Substitutions in a minibinder against a HigB family toxin

The target was a type II toxin-antitoxin system HigB family toxin from a Poribacteria bacterium.

Target sequence: MRIDRENELAKFAERHPNTRASLNHWAQLMREGSFKSIIELREAFGRVAPVKVRPKRFNRDSITLTVFNISGNDARLIAVVHYAKQVVIIDQVLTHDEYDTGNWRK

Starting minibinder sequence: SPQIAEMESGKLTDDQLETTFEVIETAIEELMEQSDDPKLPRMRKKAIKGYKKYKGDPKKLGKFLAEQWKAVLEWEKNN

Structure prediction before any mutation:
Amino acid sequence: MRIDRENELAKFAERHPNTRASLNHWAQLMREGSFKSIIELREAFGRVAPVKVRPKRFNRDSITLTVFNISGNDARLIAVVHYAKQVVIIDQVLTHDEYDTGNWRK
Amino acid sequence: SPQIAEMESGKLTDDQLETTFEVIETAIEELMEQSDDPKLPRMRKKAIKGYKKYKGDPKKLGKFLAEQWKAVLEWEKNN
């Protein structure tokens, strides 16, 4: 799959060097793979969860974010996955503490 | 699978059960984008109804969700 906003991985790895190898591995698997559903993502990446977000109201403008666990609990990679187009757009990479605030849902 | 055993354990929190349901519903919706098989809308409807019915009973809900996940995996294996 094609990765958009891939530079977000390097930015996070500069702040958190212990995650760099795992983020690079995630990027390699994502580039080399053709994932058709969250089932296939979970087979390749393990703990992957969808989260529906609705910025102001419950309507058709809601979007599904896909959350990947990186280096156990060291990082959360949040992306929009377009399975039909085979594109993954990186939204954010967060520490466990940043993820737990829930601000990424807004 | 280890995921199915965990669902059936009765030890998942309400948040973990909600995440499990969302994985199942999303998987079915993604399969529906790729197939016109009428089994898929029926599986989605059943998952939603059962989630509402068993919400508040972690052991029954976990067992129900494990059954739905098995059905999704079986469908994907055969299609």
């Amino acid at each position: 799959m094609r990765i958009d906003r891939e530079n977000e991985l390097a930015k996070f790895a500069e702040r958190h060097p212990n995650t760099r190898a795992s983020l690079n591995h995630w990027a390699q698997l994502m580039r080399e793979g053709s994932f058709k559903s969250i089932i296939e993502l979970r087979e390749a990446f393990g703990r992957v969860a969808p989260v529906k977000v609705r910025p102001k109201r419950f309507n058709r403008d809601s979007i599904t974010l896909t959350v990947f666990n990186i280096s156990g609990n060291d990082a959360r990679l949040i992306a929009v996955v377009h399975y039909a187009k085979q594109v993954v757009i990186i939204d954010q990479v967060l520490t466990h503490d940043e993820y737990d605030t829930g601000n990424w849902r807004k | 699978s280890p995921q199915i055993a965990e669902m059936e354990s009765g030890k998942l929190t309400d948040d973990q059960l909600e995440t499990t349901f969302e994985v199942i519903e999303t998987a079915i919706e993604e399969l529906m984008e790729q197939s016109d098989d009428p089994k898929l809308p029926r599986m989605r409807k059943k998952a939603i109804k059962g989630y509402k019915k068993y919400k508040g009973d972690p052991k029954k809900l976990g067992k129900f969700l494990a059954e739905q996940w098995k059905a999704v995996l079986e469908w994907e294996k055969n299609n």

All structures and effects on binding described here were predicted by calculation rather than measured.

1. The substitutions E30M and Q34M in the binder's second helix were combined with E76L in its fourth. The variant was predicted to bind more weakly than the starting design, which remained the current lead. Each substitution replaced a polar side chain with a hydrophobic one, but neither design could be placed reliably on the target, so no contact accounted for the difference.

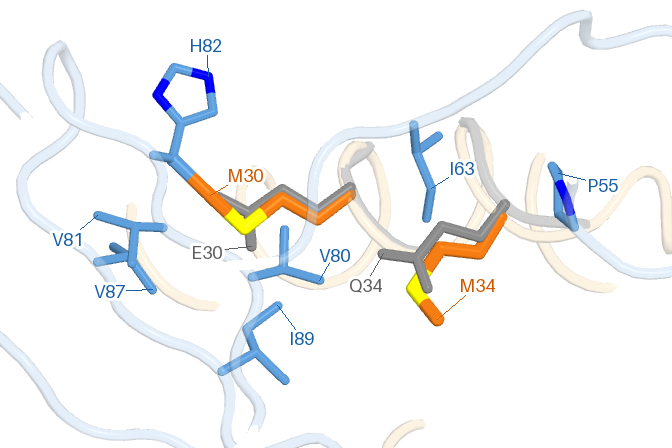
E30M and Q34M are shown near target Pro55, Ile63 and His82, with the old binder laid onto the new pose, old side chains in gray, new ones in orange and target residues in blue. In every panel, a dashed line is a polar contact in that particular model; the text follows the consensus of the predictions, so the two can differ.

2. E30Y was disfavored by the calculation. An aromatic ring with a hydroxyl group took the place of the binder's acidic Glu30, and the binding mode stayed uncertain.

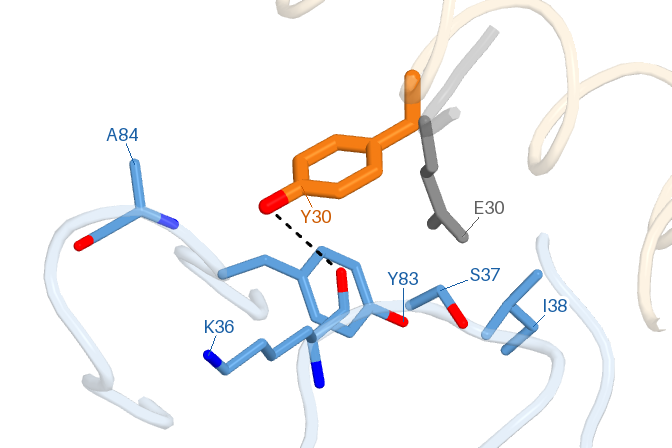
E30Y is shown with target Lys36, Ser37, Ile38, Tyr83 and Ala84.

3. With E29K, in the second helix, the design was predicted to bind more weakly. The substitution reversed the charge at binder position 29, but without a dependable model of either complex, the effect could not be tied to any charged group on the target.

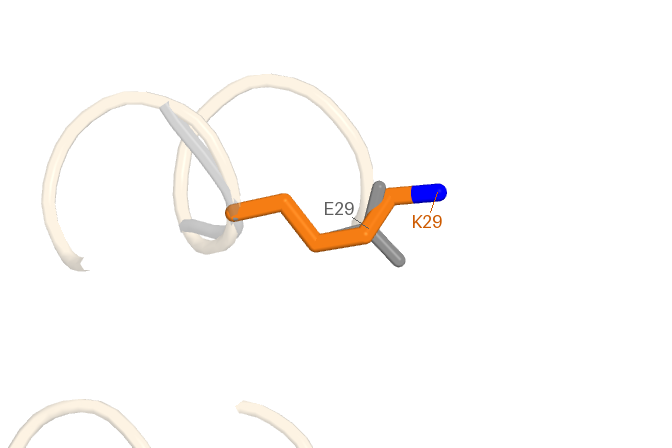
E29K is shown with the old binder laid onto the new pose and no target residue close enough to be drawn.

4. The calculation disfavored a variant carrying T26R, E30R and E76Y. Arginines entered the second helix and a tyrosine the fourth, shifting the binder's net charge in the positive direction. Its position on the target remained unresolved, and the effects of the individual substitutions could not be separated.

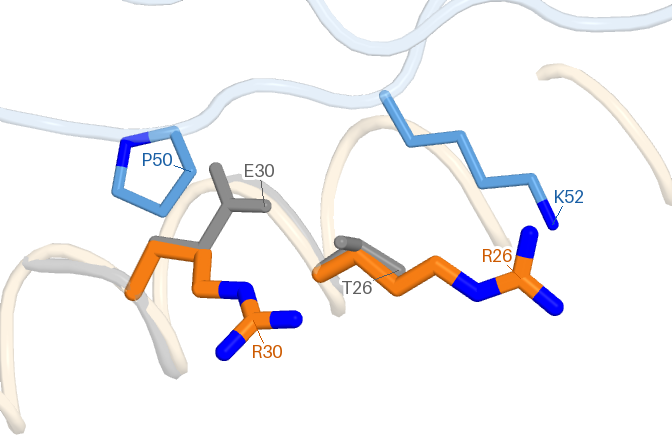
E30R and T26R are shown near target Pro50 and Lys52, with the old binder laid onto the new pose.

5. T26S was predicted to weaken binding. Serine kept the hydroxyl of binder Thr26, in the second helix, but lacked its methyl group. That small loss of nonpolar surface may have mattered, although there were no trustworthy contacts against which to check the idea.

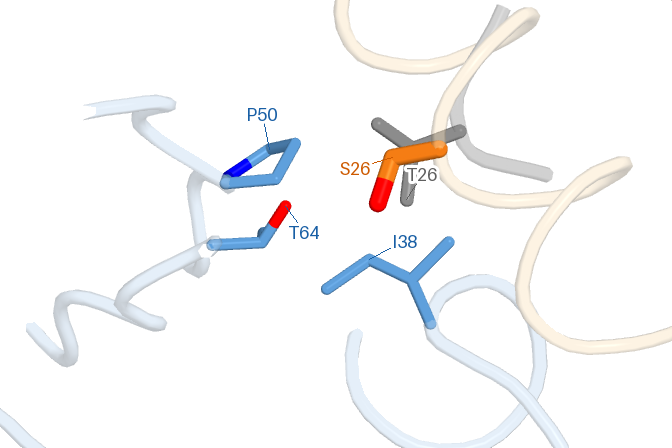
T26S is shown with target Ile38, Pro50 and Thr64.

6. V23F, also in the second helix, was disfavored by the calculation. The binder's compact Val23 gave way to a much larger aromatic side chain, and the added hydrophobic surface did not produce a well-defined complex.

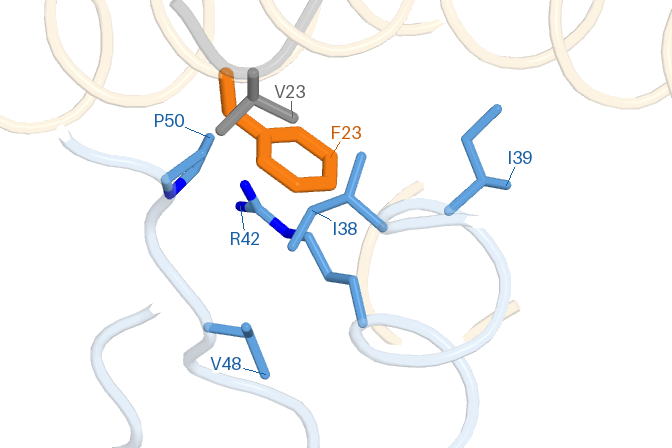
V23F is shown with target Ile38, Ile39, Arg42, Val48 and Pro50.

7. E22N, E29V and L31D together gave a variant predicted to bind more weakly. All three put residues of lower helix propensity into the binder's second helix, and L31D also exchanged a hydrophobic side chain for a charged one. A less stable helix was one possible cause, but the modelled complex was too uncertain to offer an explanation.

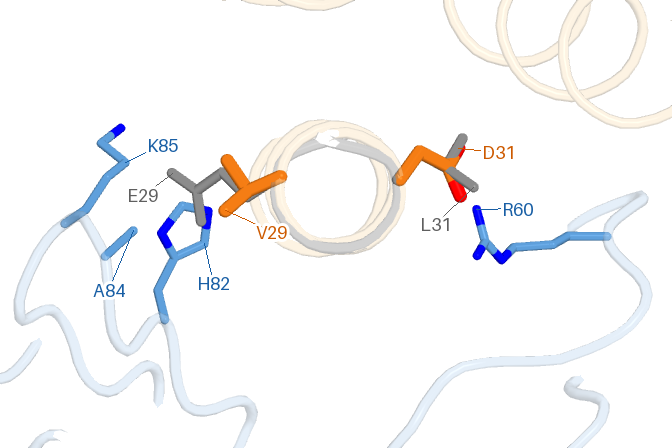
E29V and L31D are shown near target Arg60, His82, Ala84 and Lys85, with the old binder laid onto the new pose.

8. The calculation disfavored E30G. Glycine removed the side chain at binder position 30 and allowed the backbone more freedom, which is usually costly within a helix. No clear binding mode emerged. As with E30Y, removing the negative charge was not sufficient.

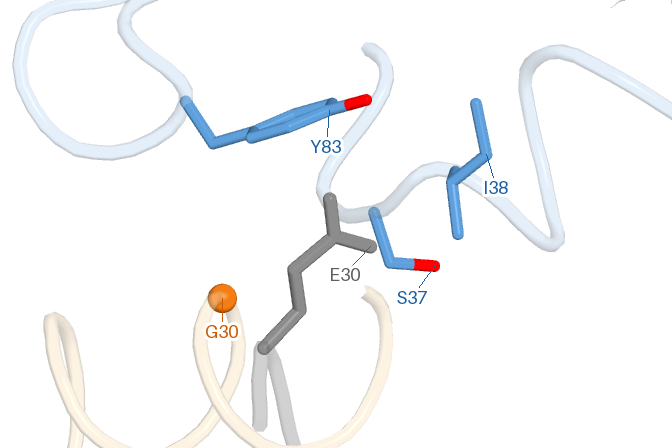
E30G is shown with target Ser37, Ile38 and Tyr83.

9. The E30Q variant was predicted to bind far more tightly, and it became the current lead. The binder now took up a well-defined position, with its Gln30 lying against target Ser37, Ile38 and Tyr83 and forming a hydrogen bond to the backbone of Ile38. Glutamine has nearly the shape of glutamate, but its amide is neutral, is less costly to shield from water, and can donate hydrogen bonds as well as accept them. Since tyrosine and glycine had also removed the charge and were disfavored, the site appeared to need a neutral polar group on a side chain of about this reach.

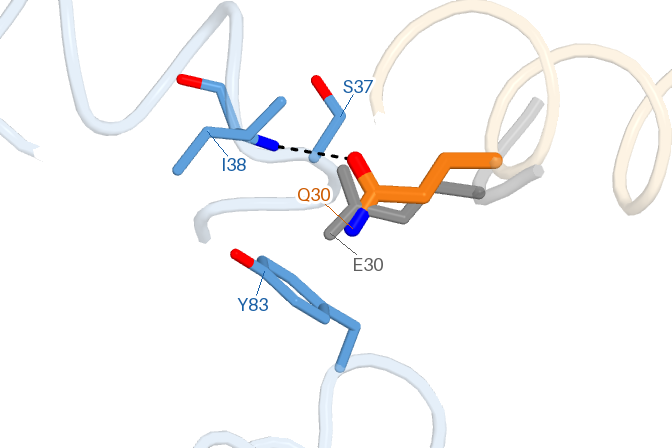
E30Q is shown with target Ser37, Ile38 and Tyr83.

10. V23F, this time made alongside Gln30, was strongly disfavored by the calculation. In the current lead, binder Val23 rested against target Arg42 and Pro50, whereas with phenylalanine the binder no longer had a reliable placement. The space beside the proline ring and the arginine side chain probably suited a small hydrophobic group and could not take a phenyl ring, consistent with the earlier result for V23F.

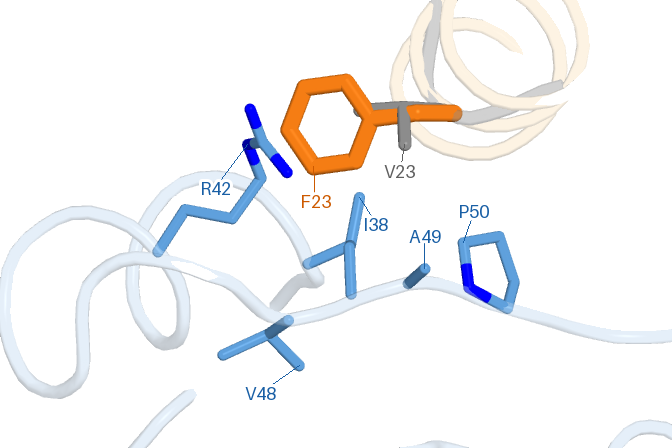
V23F is shown near target Ile38, Arg42 and Pro50, with the variant laid onto the earlier design's pose.

11. Q3F, in the first helix, left predicted binding essentially unchanged and was not carried forward. Binder Gln3 had formed a hydrogen bond to target Arg42, and Phe3 packed against the same residue instead. Arginine offers both hydrogen-bond donors and a broad surface for an aromatic ring, so the two interactions may have been of similar value.

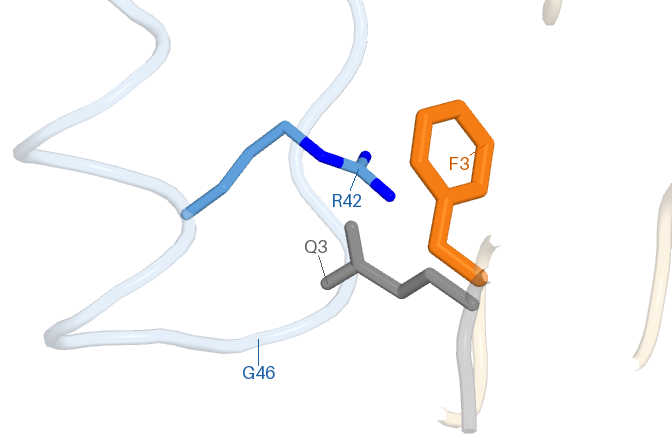
Q3F is shown with target Arg42 and Gly46.

12. With V23M, the design was predicted to bind far more weakly. The defined arrangement in which binder Val23 met target Arg42 and Pro50 gave way to an uncertain one. Methionine is hydrophobic and more flexible than phenylalanine, but it too reaches well beyond valine. Taken together, the substitutions at position 23 suggested that a compact shape mattered there and that hydrophobicity alone would not do.

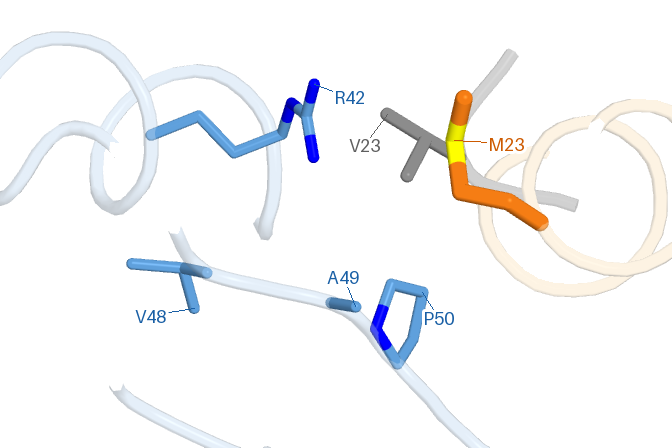
V23M is shown with target Arg42, Val48, Ala49 and Pro50.

13. T19W, in the second helix, was disfavored by the calculation. Binder Thr19 had only grazed target Ala49, while Trp19 lay against Ala49, Val67 and Asn69. Elsewhere, binder Gln3 gained a hydrogen bond to the backbone of target Arg42 and binder Thr26 came against target Ile38, but binder Gln34 lost its hydrogen bond to the backbone of target Lys36. The bulky indole may have shifted the helix at the expense of its far end, although the contacts alone did not explain why the loss should outweigh the gains.

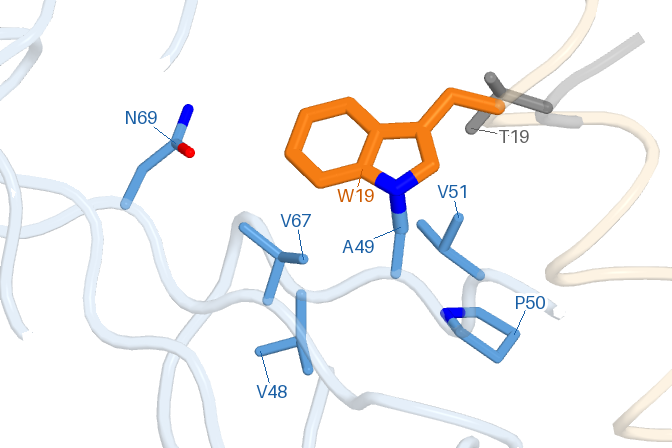
T19W is shown with target residues including Ala49, Val67 and Asn69.

14. A27S and Q30R in the second helix were combined with L73F in the fourth, and the variant was predicted to bind far more weakly. In the current lead, binder Ala27 sat against target Ile39, binder Leu73 just reached that same residue, and binder Gln30 bonded to the backbone of target Ile38. The variant had no dependable binding mode. Replacing Gln30 with a longer, charged side chain was a plausible cause, but a polar serine or a rigid phenyl ring beside Ile39 could also have contributed.

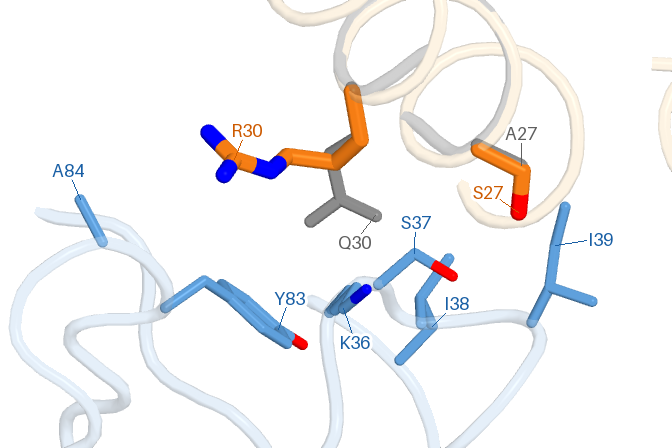
Q30R and A27S are shown near target Ser37, Ile38, Ile39 and Tyr83, with the variant laid onto the earlier design's pose.

15. The calculation strongly disfavored E6D, in the first helix. Binder Glu6 had formed a salt bridge with target Arg47, and after the substitution the complex could not be modelled with confidence. Aspartate carries the same charge but is shorter by one methylene group and less suited to a helix. It may therefore have fallen short of the arginine or unsettled the helix itself.

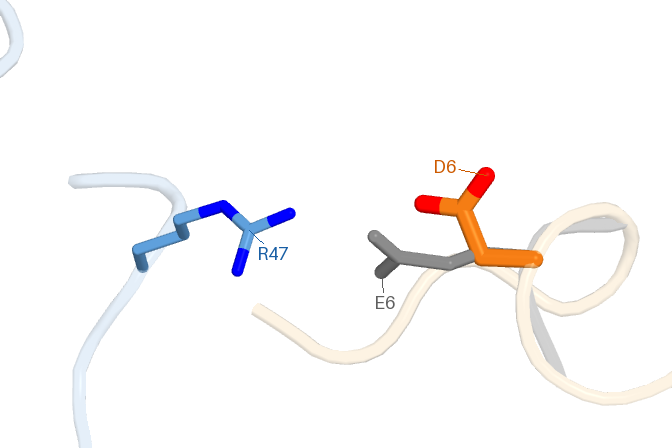
E6D is shown near target Arg47, with the variant laid onto the earlier design's pose.

16. E8K in the first helix was combined with W69Y and E76Q in the fourth. The variant was predicted to bind far more tightly and became the current lead. Binder position 8 made no persistent contact with the target as either glutamate or lysine. Binder Trp69 had rested on target Ile39 and Arg42, whereas Tyr69 lay against Ile39 and Glu43 and formed a hydrogen bond to Glu43, a natural partner for a phenolic hydroxyl. Binder Glu76 had touched target Ile39 while holding its negative charge close to Glu40 and Glu43. Gln76 instead packed against target Glu40, formed a hydrogen bond to Ser37, and bonded through its own backbone to Lys36. Relief of charge repulsion and the new hydrogen bonds probably helped, but no substitution was tested alone, so none could be given the credit. The rest of the interface also adjusted. Binder Ser1 gained a hydrogen bond to target Glu43, and binder Thr26 and Leu31 settled against target Ile38 and Lys36, respectively. Meanwhile, binder Gln3 lost its hydrogen bond to target Arg42, Glu6 its salt bridge to target Arg47, and Gln30 its packing against target Ser37.

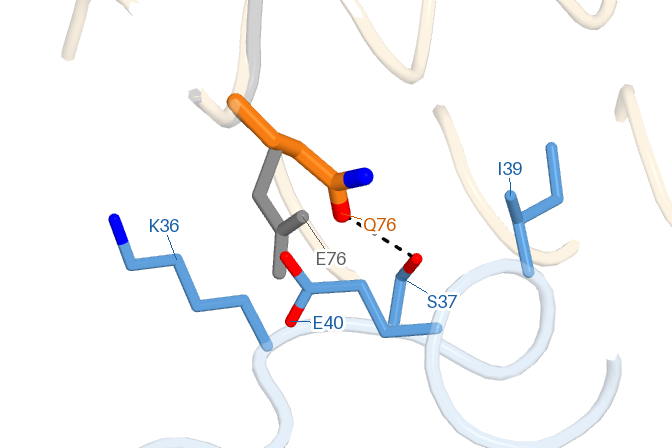
E76Q is shown near target Lys36, Ser37, Ile39 and Glu40, with the old binder laid onto the new pose.

The best design overall was variant 16, which carried E8K, E30Q, W69Y and E76Q. It was predicted to bind far more tightly than the starting design, through a confidently modelled interface.

Final sequence: SPQIAEMKSGKLTDDQLETTFEVIETAIEQLMEQSDDPKLPRMRKKAIKGYKKYKGDPKKLGKFLAEQYKAVLEWQKNN

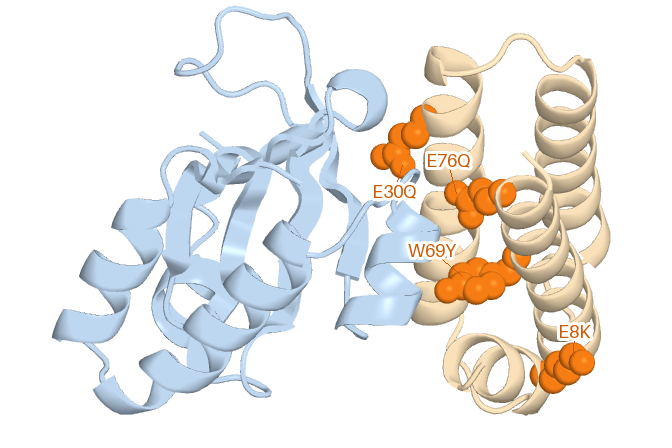
The whole final complex is shown with the target in pale blue, the binder in pale orange and the side chains that differ from the start as orange spheres.

The predictions favored a binder that laid its second and fourth helices against the target's Lys36 to Glu43 segment, with further support from target Pro50, Tyr83 and Ala84. The clearest preference was for glutamine at binder position 30, where a neutral amide could reach the backbone of target Ile38 beside Tyr83. Glutamate, tyrosine and glycine all fared worse there. Binder position 23 favored a compact valine against target Arg42 and Pro50, and position 26 favored threonine over serine, with Thr26 meeting target Ile38 and Pro50 in the final model. Further along that helix, binder Leu31 lay against target Lys36 and Ser37, while binder Gln34 bonded to the backbone of Lys36 and touched Tyr83 and Ala84.

Around target Ile39, the favored design supplied nonpolar surface from binder Ala27, Tyr69, Val72 and Leu73. It met the target's acidic Glu40 and Glu43 with the neutral polar side chains of Tyr69 and Gln76 and a hydrogen bond from Ser1, although the evidence for positions 69 and 76 came from a combined variant. The predictions argued against an acidic residue at binder position 30 and probably at 76, against larger side chains at 23, against tryptophan at 19, and against shortening Glu6 to aspartate, at least while it paired with target Arg47. On the whole, they favored closely fitted side chains and well-placed neutral hydrogen-bonding groups over added hydrophobic bulk.